Scientist: Which surface of the target, a ribose-5-phosphate isomerase from the Patescibacteria group, does this nanobody cover?

The target sequence is MTIFIGADHRGFELKDQIIEYLQSKNIRTEDLGNYEYDPQDDNPIYAQKIAQAVLQNPDVYLGIVICGSGVGVSIAANRYKGIYCGVALNPDQVKSIREHDHINILSIAADYQSFDEVKKMIDIFIETPKNQQRKYLRRLKIIDQENTSVHPVRT

The starting nanobody is QVQLVESGGGLVQAGDSLRLSCAASGRTFDRHLDGWFRQALGKEREFVAVISNRKGYTYYTDSVKGRFTISRDNAKNTVYLQMNSLKPEDTAVYYCARANPKYYGRFYRPDGYDYWGQGTQVTVSS

The two are predicted to dock like this:
């Protein structure tokens, strides 16, 4: 298992805490940025790097993305087919979305979540196996289907 | 408790440089953020710059980016703000602040900081 992690300027300290925590558990962690003063500190850039890294081996690789709200990075990551990025409020929600929605990237909100709560969420994200029941796999296939043309709404 | 004491303020002319110092004493934390804020007369206290103690990550408000540099001397437990190319708009009382960070994304907010200095006046004449 390798965890790829990225953050914008809002998440740079929380990212450092998470890396230190994961290393203390002997979990291989790859930091894909923000390393120092980055004048192009746009959260979609880091989300895209993480999504691409996870897709290199989606059965083994997981991602963590951090910004202020957690939403912008989740939108950017989810533009990649095969990425299921979840924004979660608490550990119980992480368990559910890992099991049922097969999230492979966890989004964290540095403005709203403390390291103590995030630590519990990461533990559950790592430890919870995906539920392989047919209904969950079918829902993911629907999500991964190519977009169809948008039909005009009658007014 | 943490005590923070700013120094290095003064009256300068536009284009000049100043270096502010913030000496910290008292309780230590394994992880903390050190920030500089400023308050112009009649305005709210606003974020200027932040530095982390472990990795030295820095961030600046847009109006000072490229002109100001925040740094620390760990041996002296002191934080600096090097202010170059000063403008009259930089006139303010400058405060240093320290957070034992609970919500790291709030480093730009005064309410994200637990400890404050008394401030040092910087006045930039045209």
């Amino acid at each position: 298992m390798t965890i790829f992690i990225g953050a914008d300027h809002r998440g740079f300290e929380l990212k450092d805490q998470i890396i230190e925590y994961l290393q203390s558990k002997n979990i291989r962690t790859e930091d894909l940025g923000n390393y120092e003063y980055d004048p192009q500190d746009d959260n979609p850039i880091y989300a895209q790097k993480i999504a691409q890294a996870v897709l290199q081996n989606p059965d083994v690789y997981l991602g963590i993305v951090i910004c202020g709200s957690g939403v912008g990075v989740s939108i950017a990551a989810n533009r990649y087919k095969g990425i299921y990025c979840g924004v979660a409020l608490n550990p119980d929600q992480v368990k559910s979305i890992r099991e049922h929605d097969h999230i492979n990237i966890l989004s964290i909100a540095a403005d709203y979540q403390s390291f103590d709560e995030v630590k519990k969420m990461i533990d559950i994200f790592i430890e919870t196996p995906k539920n392989q029941q047919r209904k969950y796999l079918r829902r993911l296939k629907i999500i991964d289907q190519e977009n169809t043309s948008v039909h005009p709404v009658r007014t | 408790q943490v005590q923070l004491v700013e120094s290095g303020g003064g009256l300068v002319q536009a284009g000049d440089s100043l270096r502010l110092s913030c000496a910290a004493s008292g309780r230590t934390f394994d992880r903390h953020l050190d920030g500089w804020f400023r308050q112009a007369l009649g305005k709210e206290r606003e974020f200027v710059a932040v530095i982390s103690n472990r990795k030295g990550y820095t961030y600046y408000t847009d109006s000072v980016k490229g002109r100001f540099t925040i740094s620390r001397d760990n041996a002296k437990n002191t934080v600096y703000l090097q202010m170059n190319s000063l403008k009259p708009e930089d006139t303010a009382v400058y405060y240093c602040a320290r957070a034992n960070p609970k919500y790291y994304g709030r480093f730009y907010r005064p309410d994200g900081y637990d400890y404050w200095g008394q401030g040092t006046q910087v006045t930039v004449s045209s």

Colleague: It covers a helix carrying the acidic E13, D16 and E20, along with loops around R10, Y37 and D111. Numbering runs sequentially along each chain, with no antibody scheme. The structures and outcomes are all computed, coming from a model's rating of the interface rather than from measurement.

Scientist: What happens with L33R, Y57L and R106H in the binder?

Colleague: L33 has no steady contact, Y57 rests on target F12, and R106 hydrogen-bonds to the backbone of target D111. This design is a much poorer predicted binder than the starting nanobody, which remains the parent sequence, meaning the best so far. The model cannot place it reliably, and no single substitution can be blamed.

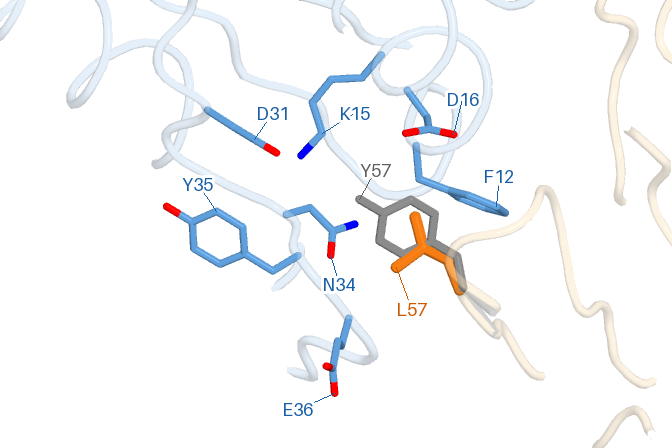
Y57L, overlaid on the parent's pose, is shown near target F12 and D16, with the old side chain gray, the new one orange and target residues blue. Each close-up shows one of several predicted models, with close polar atoms joined by dashes; some don't hold up in repeat predictions, and the text doesn't count them.

Scientist: And R31F with S52R?

Colleague: R31, in CDR1, forms salt bridges with target E13, D16 and E20, while S52 in CDR2 grazes F12 and E13. The pair makes a far poorer predicted binder, with no dependable pose. Phenylalanine cannot pair with acids, and arginine may crowd position 52.

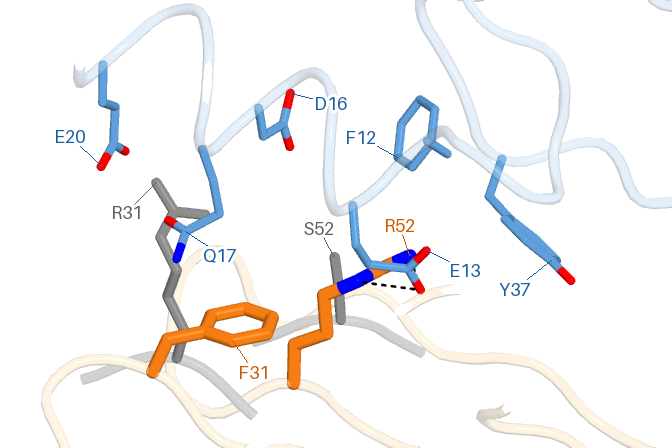
R31F and S52R appear with target F12, E13, D16 and E20.

Scientist: What about S52A with Y104F?

Colleague: S52 makes only that light contact, but Y104 in CDR3 lies against target E13, L14 and Q17, hydrogen-bonding to Q17. The result is a poorer predicted binder whose placement is uncertain. Each substitution removes a hydroxyl, and either loss could matter.

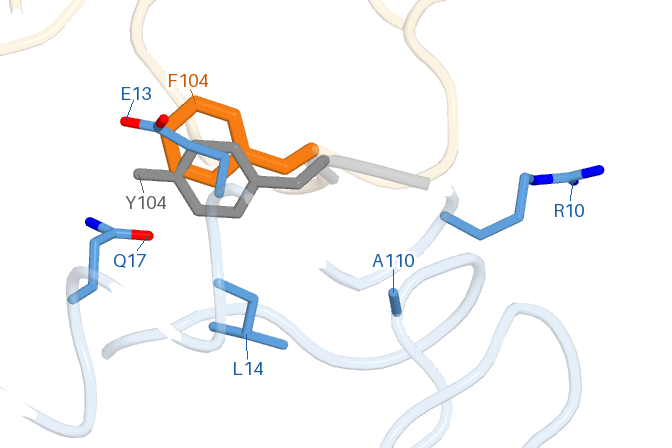
Y104F is shown beside target E13, L14 and Q17.

Scientist: Suppose Y104K comes alone?

Colleague: It replaces the same ring on the target helix, and the design is a much poorer predicted binder. No reliable pose emerges. A charged amine may be unwelcome beside the target's hydrophobic L14 and positive R10.

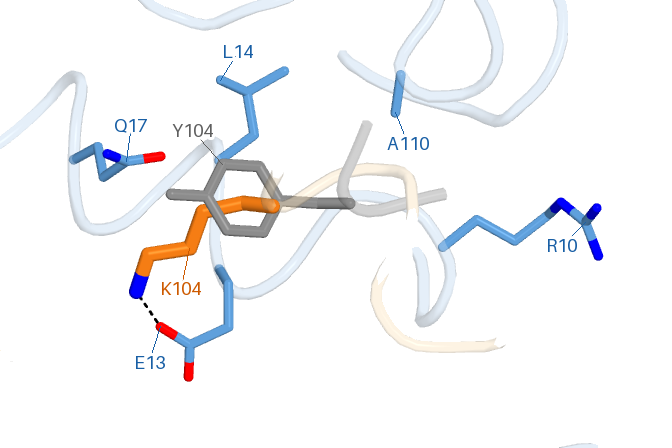
Y104K is drawn with target R10, E13, L14 and Q17.

Scientist: How do S52D and Y108L fare?

Colleague: S52 sits near target E13, and Y108 in CDR3 both packs against and hydrogen-bonds to target R10. A far poorer predicted binder results, without a settled pose. Aspartate might repel E13, while leucine offers R10 neither a ring nor a hydroxyl.

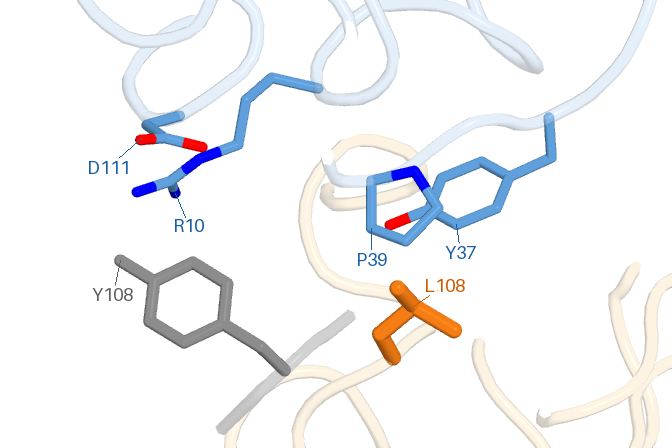
Y108L appears near target R10 and D111.

Scientist: And Y59T, Y104H and G105Y together?

Colleague: Y59 in CDR2 touches target H9, Y104 covers the helix, and G105 makes a backbone hydrogen bond with target A110. This too is a much poorer predicted binder, with no trustworthy placement. Tyrosine may not fit where glycine approaches so closely, though the effects cannot be separated.

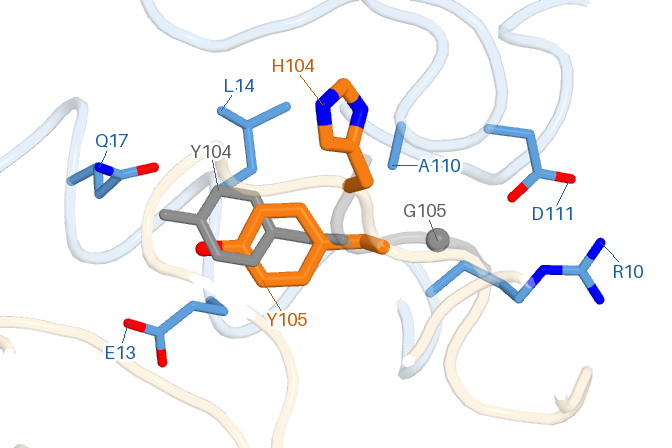
Y104H and G105Y are overlaid on the parent's pose near target E13, L14 and A110.

Scientist: What do Y59F and F107V do?

Colleague: Y59 leans on target H9, and F107 in CDR3 lies against H9, R10 and F12. They yield a far poorer predicted binder that the model cannot position. Valine may be too small to cover the same surface, but the lost hydroxyl at 59 could also contribute.

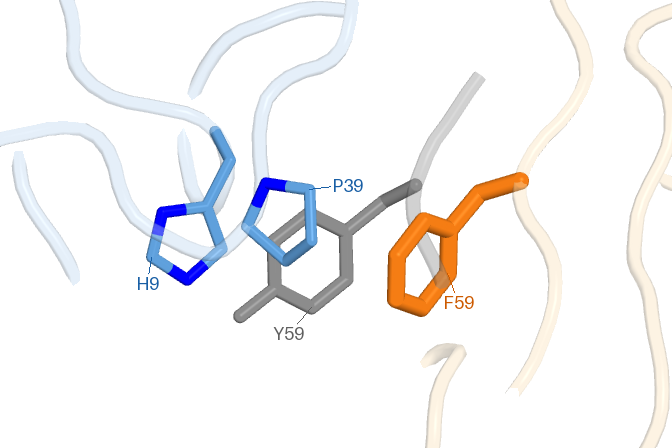
Y59F is shown with target H9 and P39.

Scientist: What about Y103E?

Colleague: Y103 in CDR3 lies along the target loop from D111 to S114. With glutamate, the design is a much poorer predicted binder and lacks a convincing pose. Trading a broad ring for a negative charge near D111 probably costs packing and adds repulsion.

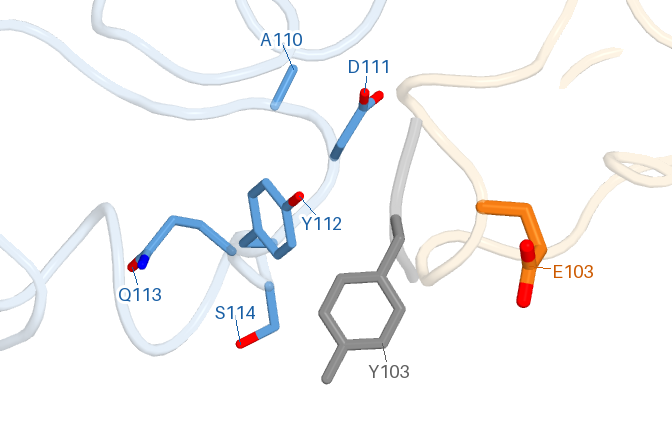
Y103E appears beside the target loop from A110 to S114.

Scientist: How about R31K with V50M?

Colleague: R31 bridges the helix acids, and V50 in CDR2 has no steady target contact. This is about as good a predicted binder as the parent sequence, which is retained. K31 only brushes target Q17, M50 makes no steady contact, and F107 leaves H9. Binder K55 gains a salt bridge with E20, which may offset the lost arginine contacts.

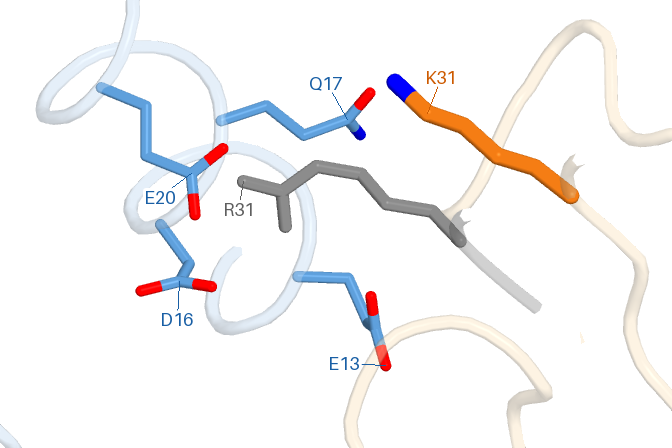
R31K is drawn with target E13, D16, Q17 and E20.

Scientist: And V50L alone?

Colleague: That valine has no steady hold on the target, yet the design is a poorer predicted binder, with an uncertain pose. The contacts don't explain it, particularly since methionine is tolerated alongside R31K.

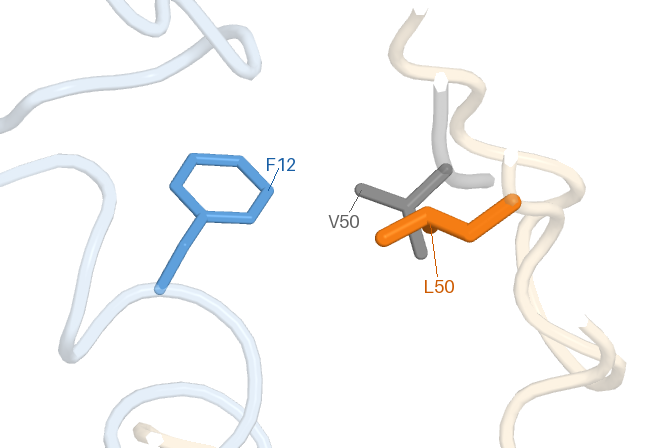
V50L is shown near target F12.

Scientist: What follows from Y57V, R106M and Y108H?

Colleague: The original residues touch target F12, D111 and R10, respectively. The combination is a far poorer predicted binder, and no pose is dependable. Smaller side chains and a lost positive charge near D111 are all plausible causes.

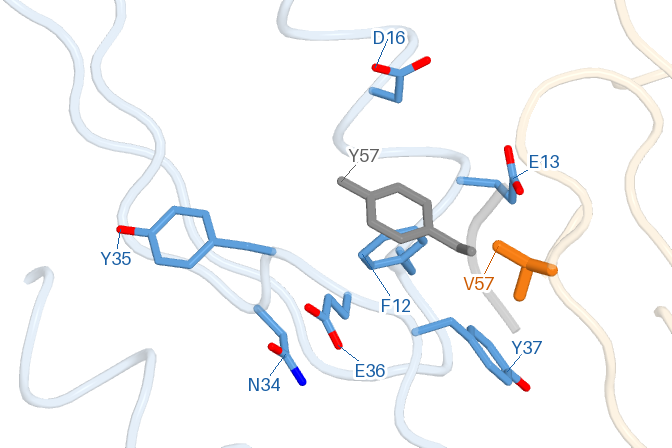
Y57V appears with target F12, E13 and Y37.

Scientist: What about Y104A with F107Y?

Colleague: Y104 contacts target E13, L14 and Q17, and F107 contacts H9, R10 and F12. This design is a better predicted binder and becomes the parent sequence. A104 still touches E13, while Y107 packs against H9 and R10 and hydrogen-bonds to H9. The new hydroxyl may help, or alanine may let the loop settle closer. Either way, a ring at 104 is dispensable here.

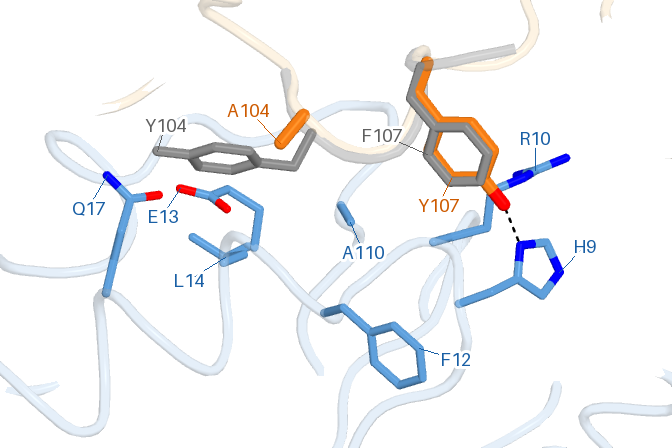
Y104A and F107Y are shown among target H9, R10, E13 and L14.

Scientist: From there, what do Y59W, A104G and R106G do?

Colleague: Y59 now touches target H9 and Y37, A104 touches E13, and R106 holds D111. They give a much poorer predicted binder with no reliable placement. The glycines may loosen CDR3, or tryptophan may crowd position 59.

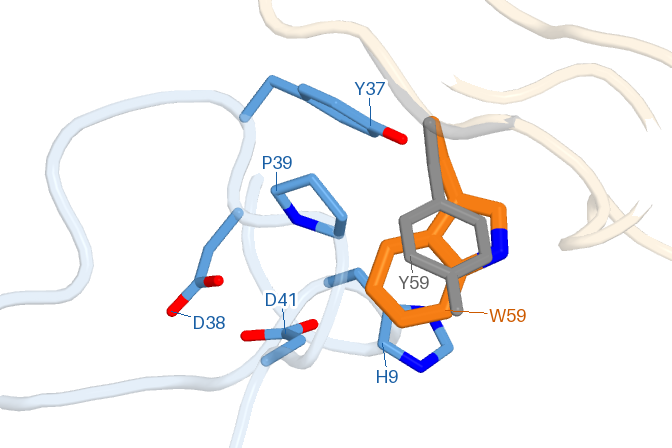
Y59W is overlaid on the parent's pose near target H9, Y37 and P39.

Scientist: And D30S, Y57W and Y59T?

Colleague: D30 in CDR1 has no steady contact, Y57 rests on target F12, and Y59 on H9 and Y37. Together they make a better predicted binder, and all carry forward. W57 spans F12 and Y37 and hydrogen-bonds to E13, T59 keeps Y37, and S30 makes no steady contact. Elsewhere, binder S52 hydrogen-bonds to E13, K102 pairs backbones with F115, and A104 reaches L14, although Y107 loses H9. Threonine may make room for the larger ring, but the credit cannot be divided.

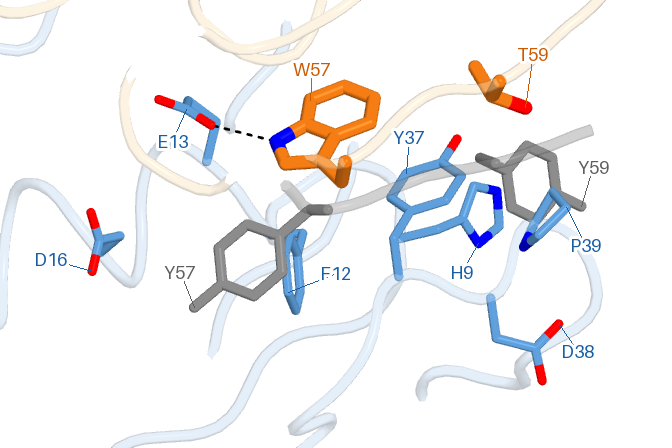
Y57W and Y59T appear with target H9, F12, E13 and Y37.

Scientist: What does W57L do?

Colleague: It removes the indole that touches target F12, Y37 and E13. The design is a far poorer predicted binder, without a credible pose. Leucine is hydrophobic too, so the likely losses are the broad aromatic face and its hydrogen-bond donor.

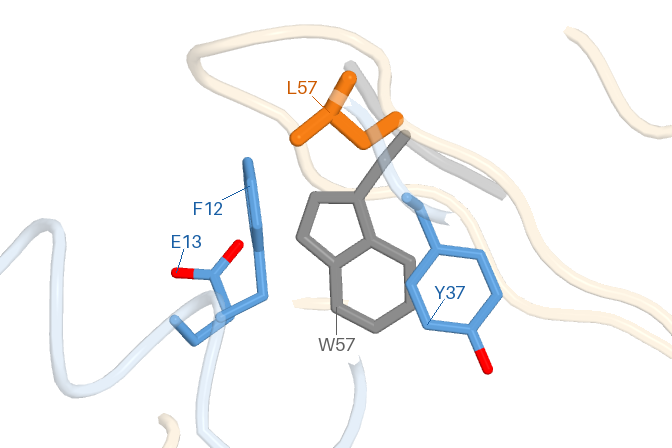
W57L is drawn with target F12, E13 and Y37.

Scientist: How does N100Q fare?

Colleague: N100 in CDR3 has no steady target contact. Glutamine gives a better predicted binder and joins the parent sequence. It makes no steady contact either, though binder R31 now also packs against target D16. An indirect effect on loop shape is possible, but the contacts leave the gain largely unexplained.

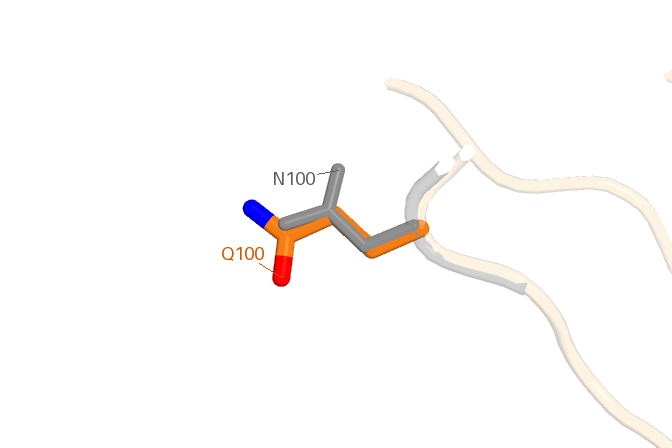
N100Q is shown with no target residue close enough to draw.

Scientist: And R31Q?

Colleague: R31 pairs with target E13, D16 and E20 and packs against D16 and Q17. Its replacement leaves a much poorer predicted binder. Q31 merely skims Q17, and binder L33, K55 and P101 lose contacts with E13, F12 and Q17, respectively. R54 gains a salt bridge with D16 and Y103 touches D111, apparently too little compensation. Given the earlier lysine result, positive charge seems to matter here.

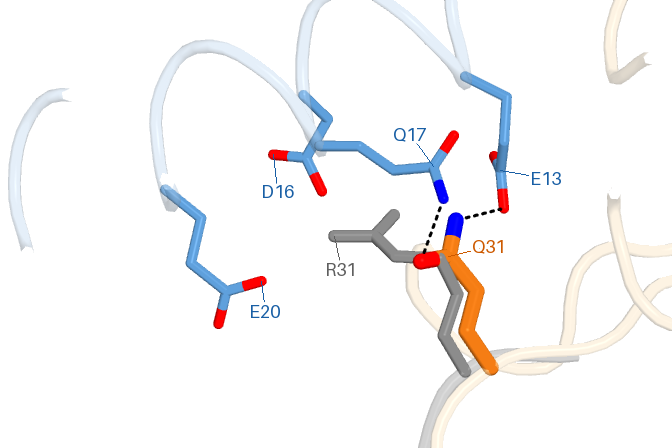
R31Q appears with target E13, D16, Q17 and E20.

Scientist: Which design is best overall?

Colleague: The one carrying D30S, Y57W, Y59T, N100Q, Y104A and F107Y. It is a far better predicted binder than the start, with a confidently modelled interface.

Its sequence is QVQLVESGGGLVQAGDSLRLSCAASGRTFSRHLDGWFRQALGKEREFVAVISNRKGWTTYTDSVKGRFTISRDNAKNTVYLQMNSLKPEDTAVYYCARAQPKYAGRYYRPDGYDYWGQGTQVTVSS

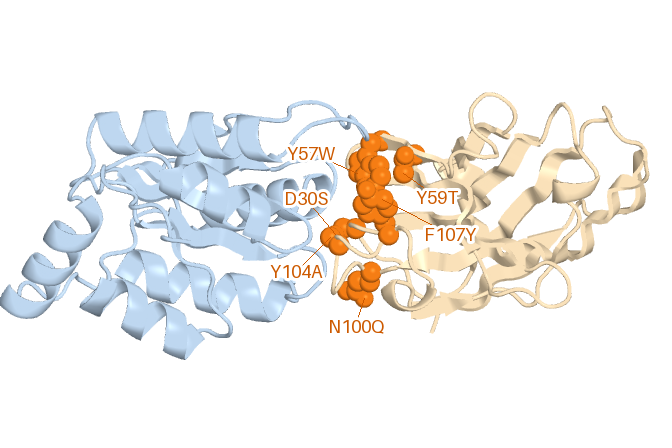
The final complex shows the target in pale blue, the binder in pale orange and the substituted side chains as orange spheres.

Scientist: So what does this target want from a binder?

Colleague: The predictions favor positive charge facing the acidic helix, supplied by binder R31, R54 and K55, and a broad aromatic at 57 against target F12 and Y37. In CDR3 they favor Y103 along the loop after D111, glycine at 105 against A110, arginine at 106 by D111, and tyrosines at 107 and 108 around R10. Alanine suits 104 in the company of Y107, and glutamine suits 100. Support for 105 through 108 comes from combined substitutions, and for 54 and 55 from contacts alone. The predictions argue against a neutral residue at 31, leucine at 50 or 57, glutamate at 103 and lysine at 104.